Changes to a minibinder against a cyclophilin TM1367-like protein

The target is a cyclophilin TM1367-like domain-containing protein from Nitrososphaerota.

Target sequence: MANSGSFATSGVIFVSSGLDKYQNSLKTLYNLIIFKLNLSTNSVSRKQLILDIGGKVKLNCDLKRHLSPRTVGVIMRSLPLEGNSHLLGKNIVYFETNVDAGIEKARSEFKTGDIAFLPSTGNICFFVGNVQSAKTMALIGKFHGDVAELKNVKSGDVLSLYEDIT

Starting binder sequence: SKEEALKFIEIAKKEFPEVKDALPDGPESMKQVAPHAYHLTYSDGAIARVLVNGKRMVLQIKDKDGKPMTVYAEVLN

A model of the two together, with the target as the first chain:
Amino acid sequence: MANSGSFATSGVIFVSSGLDKYQNSLKTLYNLIIFKLNLSTNSVSRKQLILDIGGKVKLNCDLKRHLSPRTVGVIMRSLPLEGNSHLLGKNIVYFETNVDAGIEKARSEFKTGDIAFLPSTGNICFFVGNVQSAKTMALIGKFHGDVAELKNVKSGDVLSLYEDIT
Amino acid sequence: SKEEALKFIEIAKKEFPEVKDALPDGPESMKQVAPHAYHLTYSDGAIARVLVNGKRMVLQIKDKDGKPMTVYAEVLN
Repeated sequence: MANSGSFATSGVIFVSSGLDKYQNSLKTLYNLIIFKLNLSTNSVSRKQLILDIGGKVKLNCDLKRHLSPRTVGVIMRSLPLEGNSHLLGKNIVYFETNVDAGIEKARSEFKTGDIAFLPSTGNICFFVGNVQSAKTMALIGKFHGDVAELKNVKSGDVLSLYEDIT
Repeated sequence: SKEEALKFIEIAKKEFPEVKDALPDGPESMKQVAPHAYHLTYSDGAIARVLVNGKRMVLQIKDKDGKPMTVYAEVLN
């Protein structure tokens, strides 16, 4: 039986916490909170993130610093990020951010699985098909997994982007 | 909500001495920056960005010396 305290190991913690709403969850013994702590102080050329779609589905993302070093740096310092999803045409799913990064290595051709940043509006764009974009954007990485999870997003669903520390 | 975010930070401080050492008592400011995300600043220069979206909780900290740490939590069924 878990108690109101917790025990920690590197990476994962199971917590039973009590008071009003959390103590009733502990009676079921299976509403546990997993806590993970990452103390990484080193920058890597590749950053692993999670795209969380509507709180229901997670896709793995890799930002690649060498593609757009300044833009990736600013995005990483701004995590976690979240916004309402928007569709642009058939092949672009995006959300807006307050990230302010200048123009960097801009291009207009993108493929399924690309992640790009549009500096004029702070959009983080996920490409679910091949696109010749009217606006140039900075390529910042790739996402992986079932493209249909993004294709089927409805306008107004919430997208969250945060560091993967699993 | 702001309340959920502050509760998550308090739990994280109890669970991890590193988080307790990184975040002084009470933020100086707390601003909602997205539907479930908040930006907090502390008196010694530490900052925290927190996401609480129901079952998932993410806390990214940069302490007064610039040292980063991230806490992730998820409610299990």

Every structure and every effect on binding described here is computed, and none is measured.

Grafting Y72R onto the starting binder, our initial working design, is predicted to loosen its grip greatly. The binder's Y72, on strand 5, pairs its backbone with target K36 and rests against target Y162 and I165. With arginine, the binder cannot be placed reliably. A flexible, charged chain is probably a poor substitute for a ring beside these largely nonpolar neighbors.

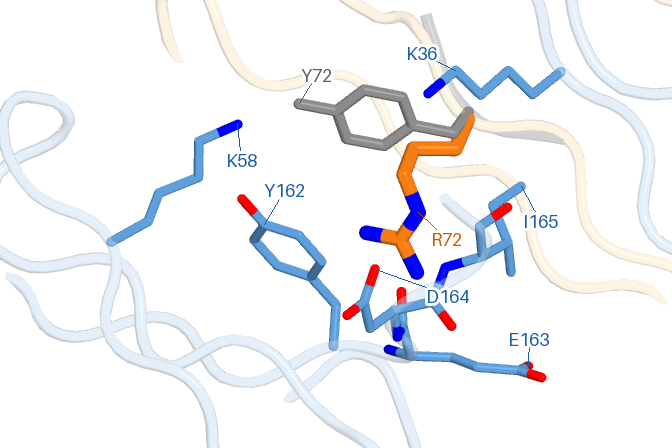
Y72R is laid onto the earlier pose, with the old side chain gray, the new one orange, and target residues including K36, Y162 and I165 blue. Here and below, any dashes link polar atoms that lie close in one sampled model; the text follows the consensus of the predictions, so the two can differ.

The R56E/V75H candidate probably binds far worse and is dropped. On strand 4, binder R56 forms a salt bridge with target D52 and a hydrogen bond to the backbone of target G55, while V75 on strand 5 touches target I33. No dependable pose emerges. Glutamate could repel D52, although the histidine may share the blame.

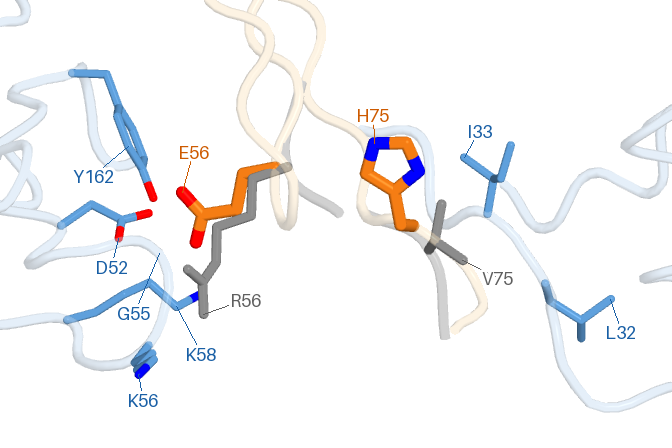
R56E/V75H is laid onto the earlier pose beside target I33, D52, G55 and K58.

Given H36E, we would expect greatly diminished binding, so histidine stays. This binder loop residue hydrogen bonds to target E82 through both backbone and side chain, and touches target V158. The candidate's placement is uncertain, but it plausibly trades a hydrogen bond for repulsion between two acids.

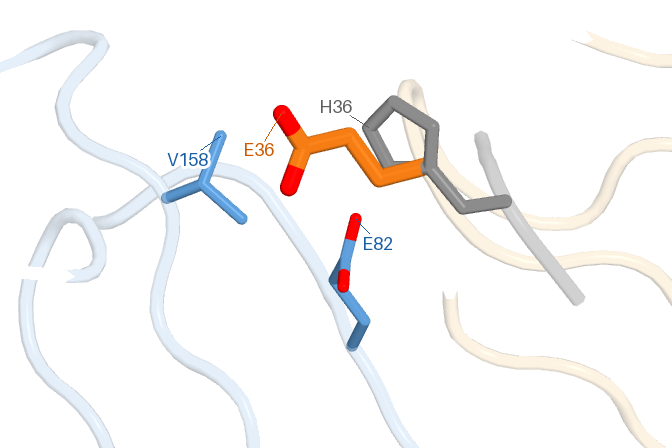
H36E is shown with target E82 and V158.

With E15V/N53G in place, predicted engagement is far worse, and neither change is kept. Binder E15, on helix 1, only grazes target I13, and the loop residue N53 only grazes target D52, G55, E82 and S160. These faint contacts do not explain the result, and there is no trustworthy new pose to inspect.

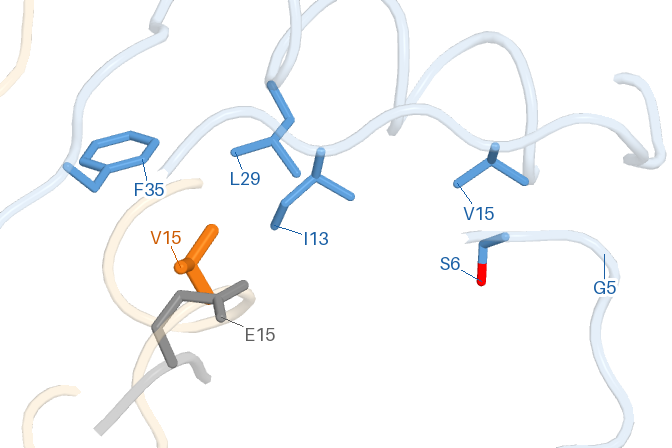
E15V is shown with target I13, V15, L29 and F35.

Grafting P35L/E74L onto the working design is predicted to weaken its grip sharply, so the pair is discarded. The binder's loop residue P35 lies against target E82. Its E74, on strand 5, pairs with the backbone of target I34 and forms a salt bridge with target K58. The new pose is unresolved; losing either the proline's rigidity or the charge pair could be responsible.

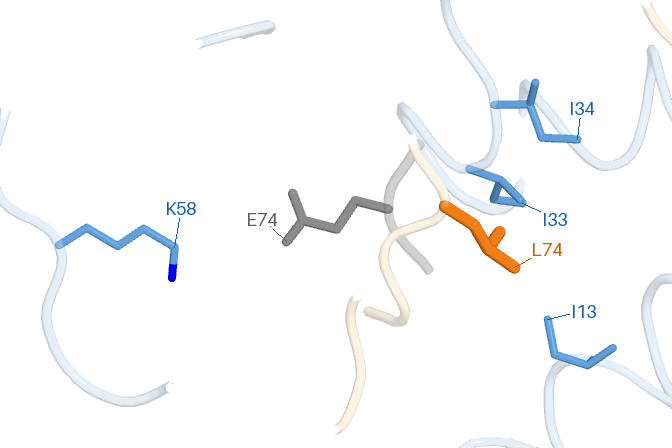
E74L is shown with target I33, I34 and K58.

The A37I/N53K candidate probably binds about as well as the working design, which stays unchanged. On binder strand 2, A37 hardly reaches target E82, whereas isoleucine meets P80, L81 and E82. The binder's new lysine forms a salt bridge with target D52 and hydrogen bonds to S160 and the backbones of D52 and V158. However, the pose shifts and binder F8, I11 and F16 all leave target F35, which may cancel the gains.

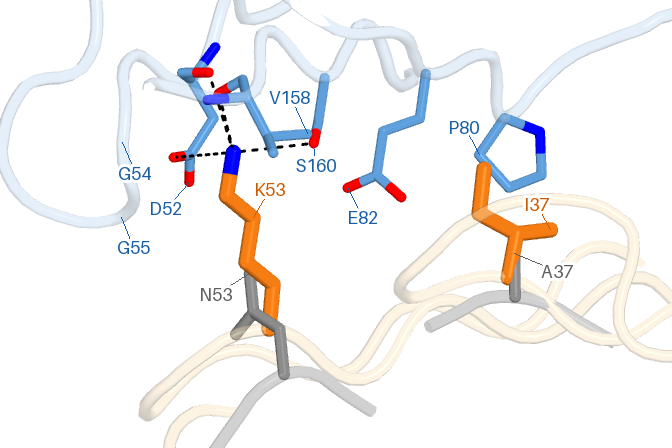
A37I/N53K is shown with target D52, P80, E82, V158 and S160.

Given F8Y/R56Q, expected binding is diminished, and the pair is set aside. Binder F8, on helix 1, leans on target F35, and tyrosine brings a hydroxyl to that nonpolar contact. Glutamine lacks the charge that pairs binder R56 with target D52. Either could matter, and the candidate has no reliable pose.

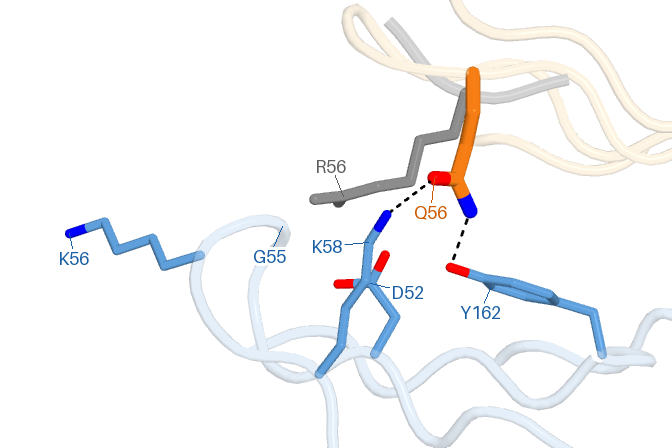
R56Q is shown with target D52, G55 and K58.

With V71A/L76E in place, predicted engagement is better, and this becomes the working design. Binder V71, on strand 5, touches target F35, whereas alanine only brushes N38, L39 and I165. Near the binder's end, L76 contacts target F14, L32 and I34 and pairs with the L32 backbone; glutamate instead pairs with the I33 backbone and lies against F35. The binder shifts, with F8, I11 and F16 leaving target F35 and F16 reaching target N38 and L39. The benefit may come from this repositioning, but neither change can be credited alone.

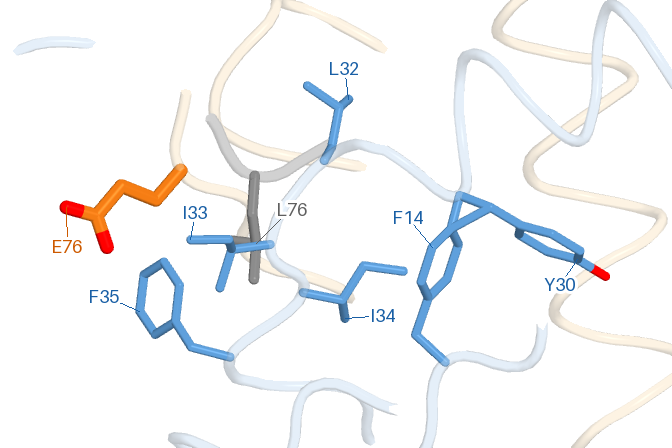
L76E is shown with target F14, L32, I33, I34 and F35.

Grafting V75T onto the working design is predicted to improve its grip, and the change is carried forward. This strand 5 valine now sits against target I34, while threonine meets target Y30. The pose moves again: binder F8 and I11 return to target F35, joined by E15, as binder F16 leaves target N38 and L39. Threonine keeps the branched shape that suits a strand, and the restored helix packing may account for the gain.

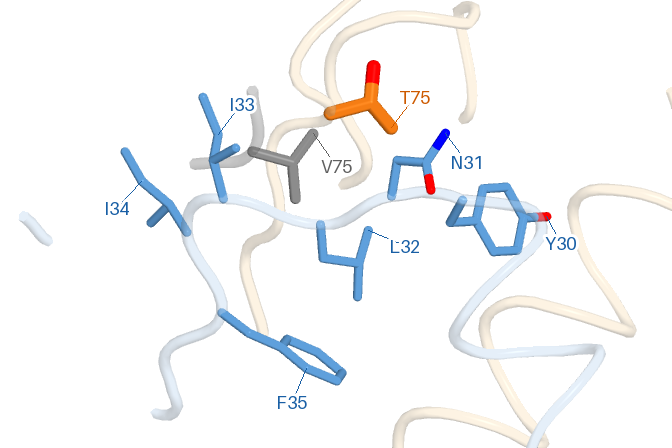
V75T is shown with target Y30, I33, I34 and F35.

The L51M candidate probably binds far worse, so leucine remains. On binder strand 3, L51 rests on target P80 and E82. Methionine keeps both and also reaches target S160 and Y162. Other contacts appear too, while binder K7 loses target L29 and binder P35 loses target V158. This exchange does not explain so large a drop, and it shows that a longer reach need not help.

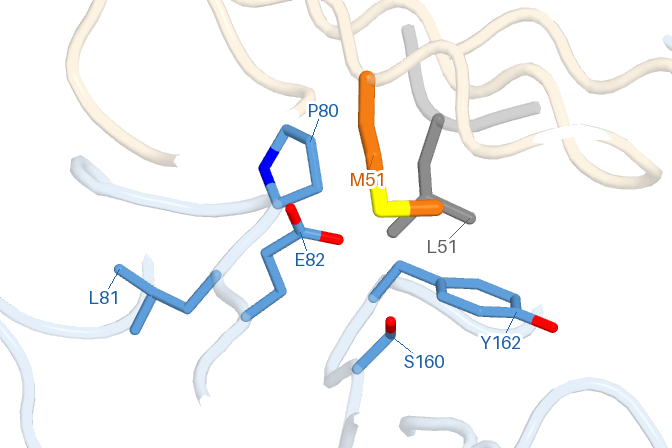
L51M is shown with target P80, E82, S160 and Y162.

Given I11L/Q60K, we would expect improved binding, and both changes enter the working design. On binder helix 1, leucine touches target F35 just as isoleucine does. On strand 4, Q60 lies against target L79, whereas lysine forms a salt bridge with target E163. The charge pair is an appealing explanation, but it is not tested apart from the leucine.

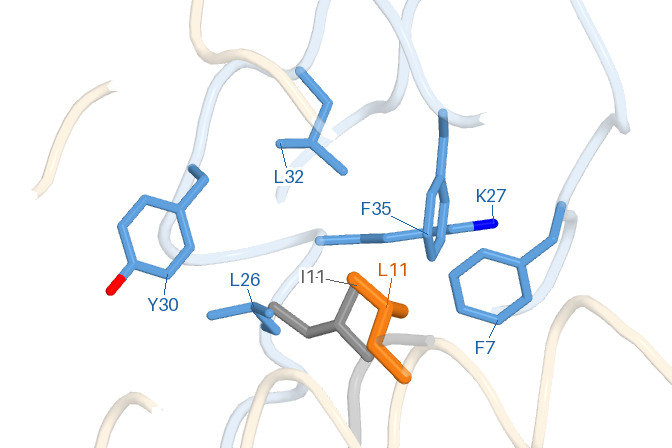
I11L is shown with target L26, Y30, L32 and F35.

With F8Y/L51A in place, modelled engagement is far worse, and the pair is rejected. Tyrosine again adds polarity where binder F8 meets target F35, while alanine removes most of the side chain covering target P80 and E82. No convincing pose is found. Both candidates containing F8Y fare poorly, yet each carries another plausible cause.

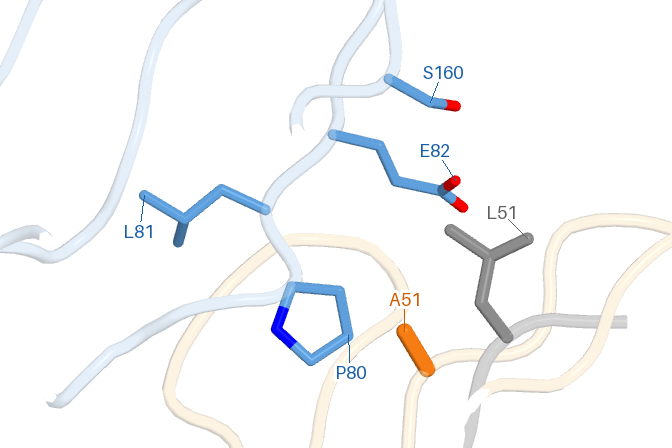
L51A is shown with target P80, L81, E82 and S160.

Grafting R49Q onto the working design loosens its predicted grip, so arginine is retained. From binder strand 3, R49 hydrogen bonds to the backbone of target S78 and lies against S78 and P80. Glutamine only skims target R77 through P80, and the hydrogen bond from binder T70 to target E163 also disappears. Arginine's length seems necessary to reach the end of this target helix.

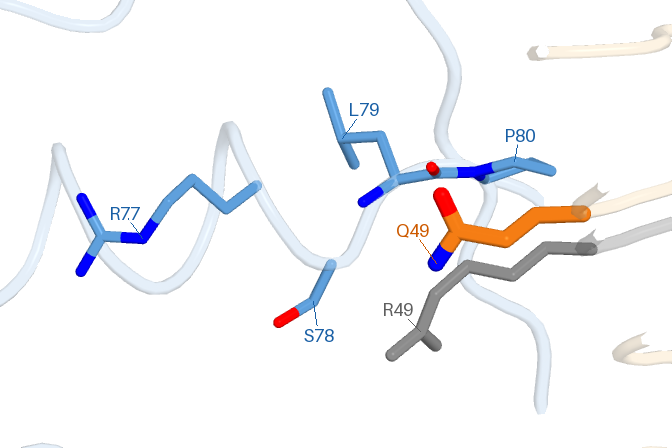
R49Q is shown with target R77, S78, L79 and P80.

The Y72D candidate probably binds far worse and is not adopted. Binder Y72 now contacts target I34, Y162 and I165 and hydrogen bonds to target K58. Aspartate keeps only the I165 contact and the backbone pairing with target K36, and the pose shifts. Since arginine also fares badly here, the likely problem is replacing the aromatic ring with a charge of either sign.

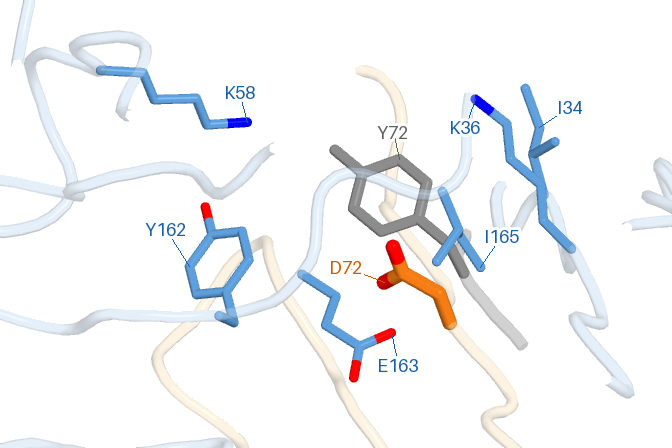
Y72D is shown with target I34, K36, K58, Y162 and I165.

Given V58L, expected binding is greatly diminished, and valine stays. On binder strand 4, V58 fits against target P80 and Y162. Leucine is larger and less inclined to form a strand, so it may crowd this site, though without a credible pose that remains a guess.

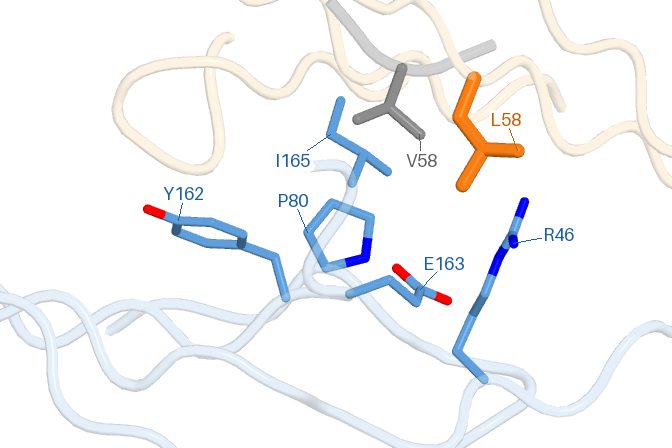
V58L is shown with target P80, Y162 and E163.

The best design overall carries I11L/Q60K/V71A/V75T/L76E. It is predicted to bind far better than the starting binder, and its interface is modelled with confidence.

Final binder sequence: SKEEALKFIELAKKEFPEVKDALPDGPESMKQVAPHAYHLTYSDGAIARVLVNGKRMVLKIKDKDGKPMTAYAETEN

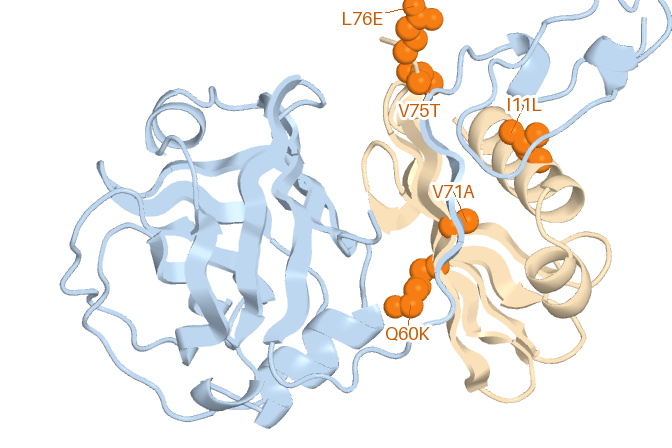
The final complex is shown with the target pale blue, the binder pale orange, and the side chains of I11L/Q60K/V71A/V75T/L76E as orange spheres.

The predictions favor a binder that pairs a strand with the target's backbone from I33 to N38, here through T70, Y72 and E74. Along that strand, they favor tyrosine at 72 against target Y162 and I165, and threonine over valine at 75. The best design also keeps an acid at 74 facing target K58, and covers target F35 with nonpolar side chains at binder positions 8, 11 and 16.

Across the rest of the binder, the predictions favor a long hydrogen bond donor, R49, for target S78, histidine at 36 for target E82, and closely fitted L51 and V58 against target P80. Positive charges at binder 56 and 60 complement target D52 and E163, although their support, like that for binder A71, E74 and E76, comes only from paired changes.

The predictions argue against placing acids opposite target E82 or D52, replacing the binder's Y72 with a charged residue, shortening its R49, or assuming that one nonpolar side chain can stand in for another at 51 or 58. Added contacts are best judged together with whatever the rest of the interface gives up.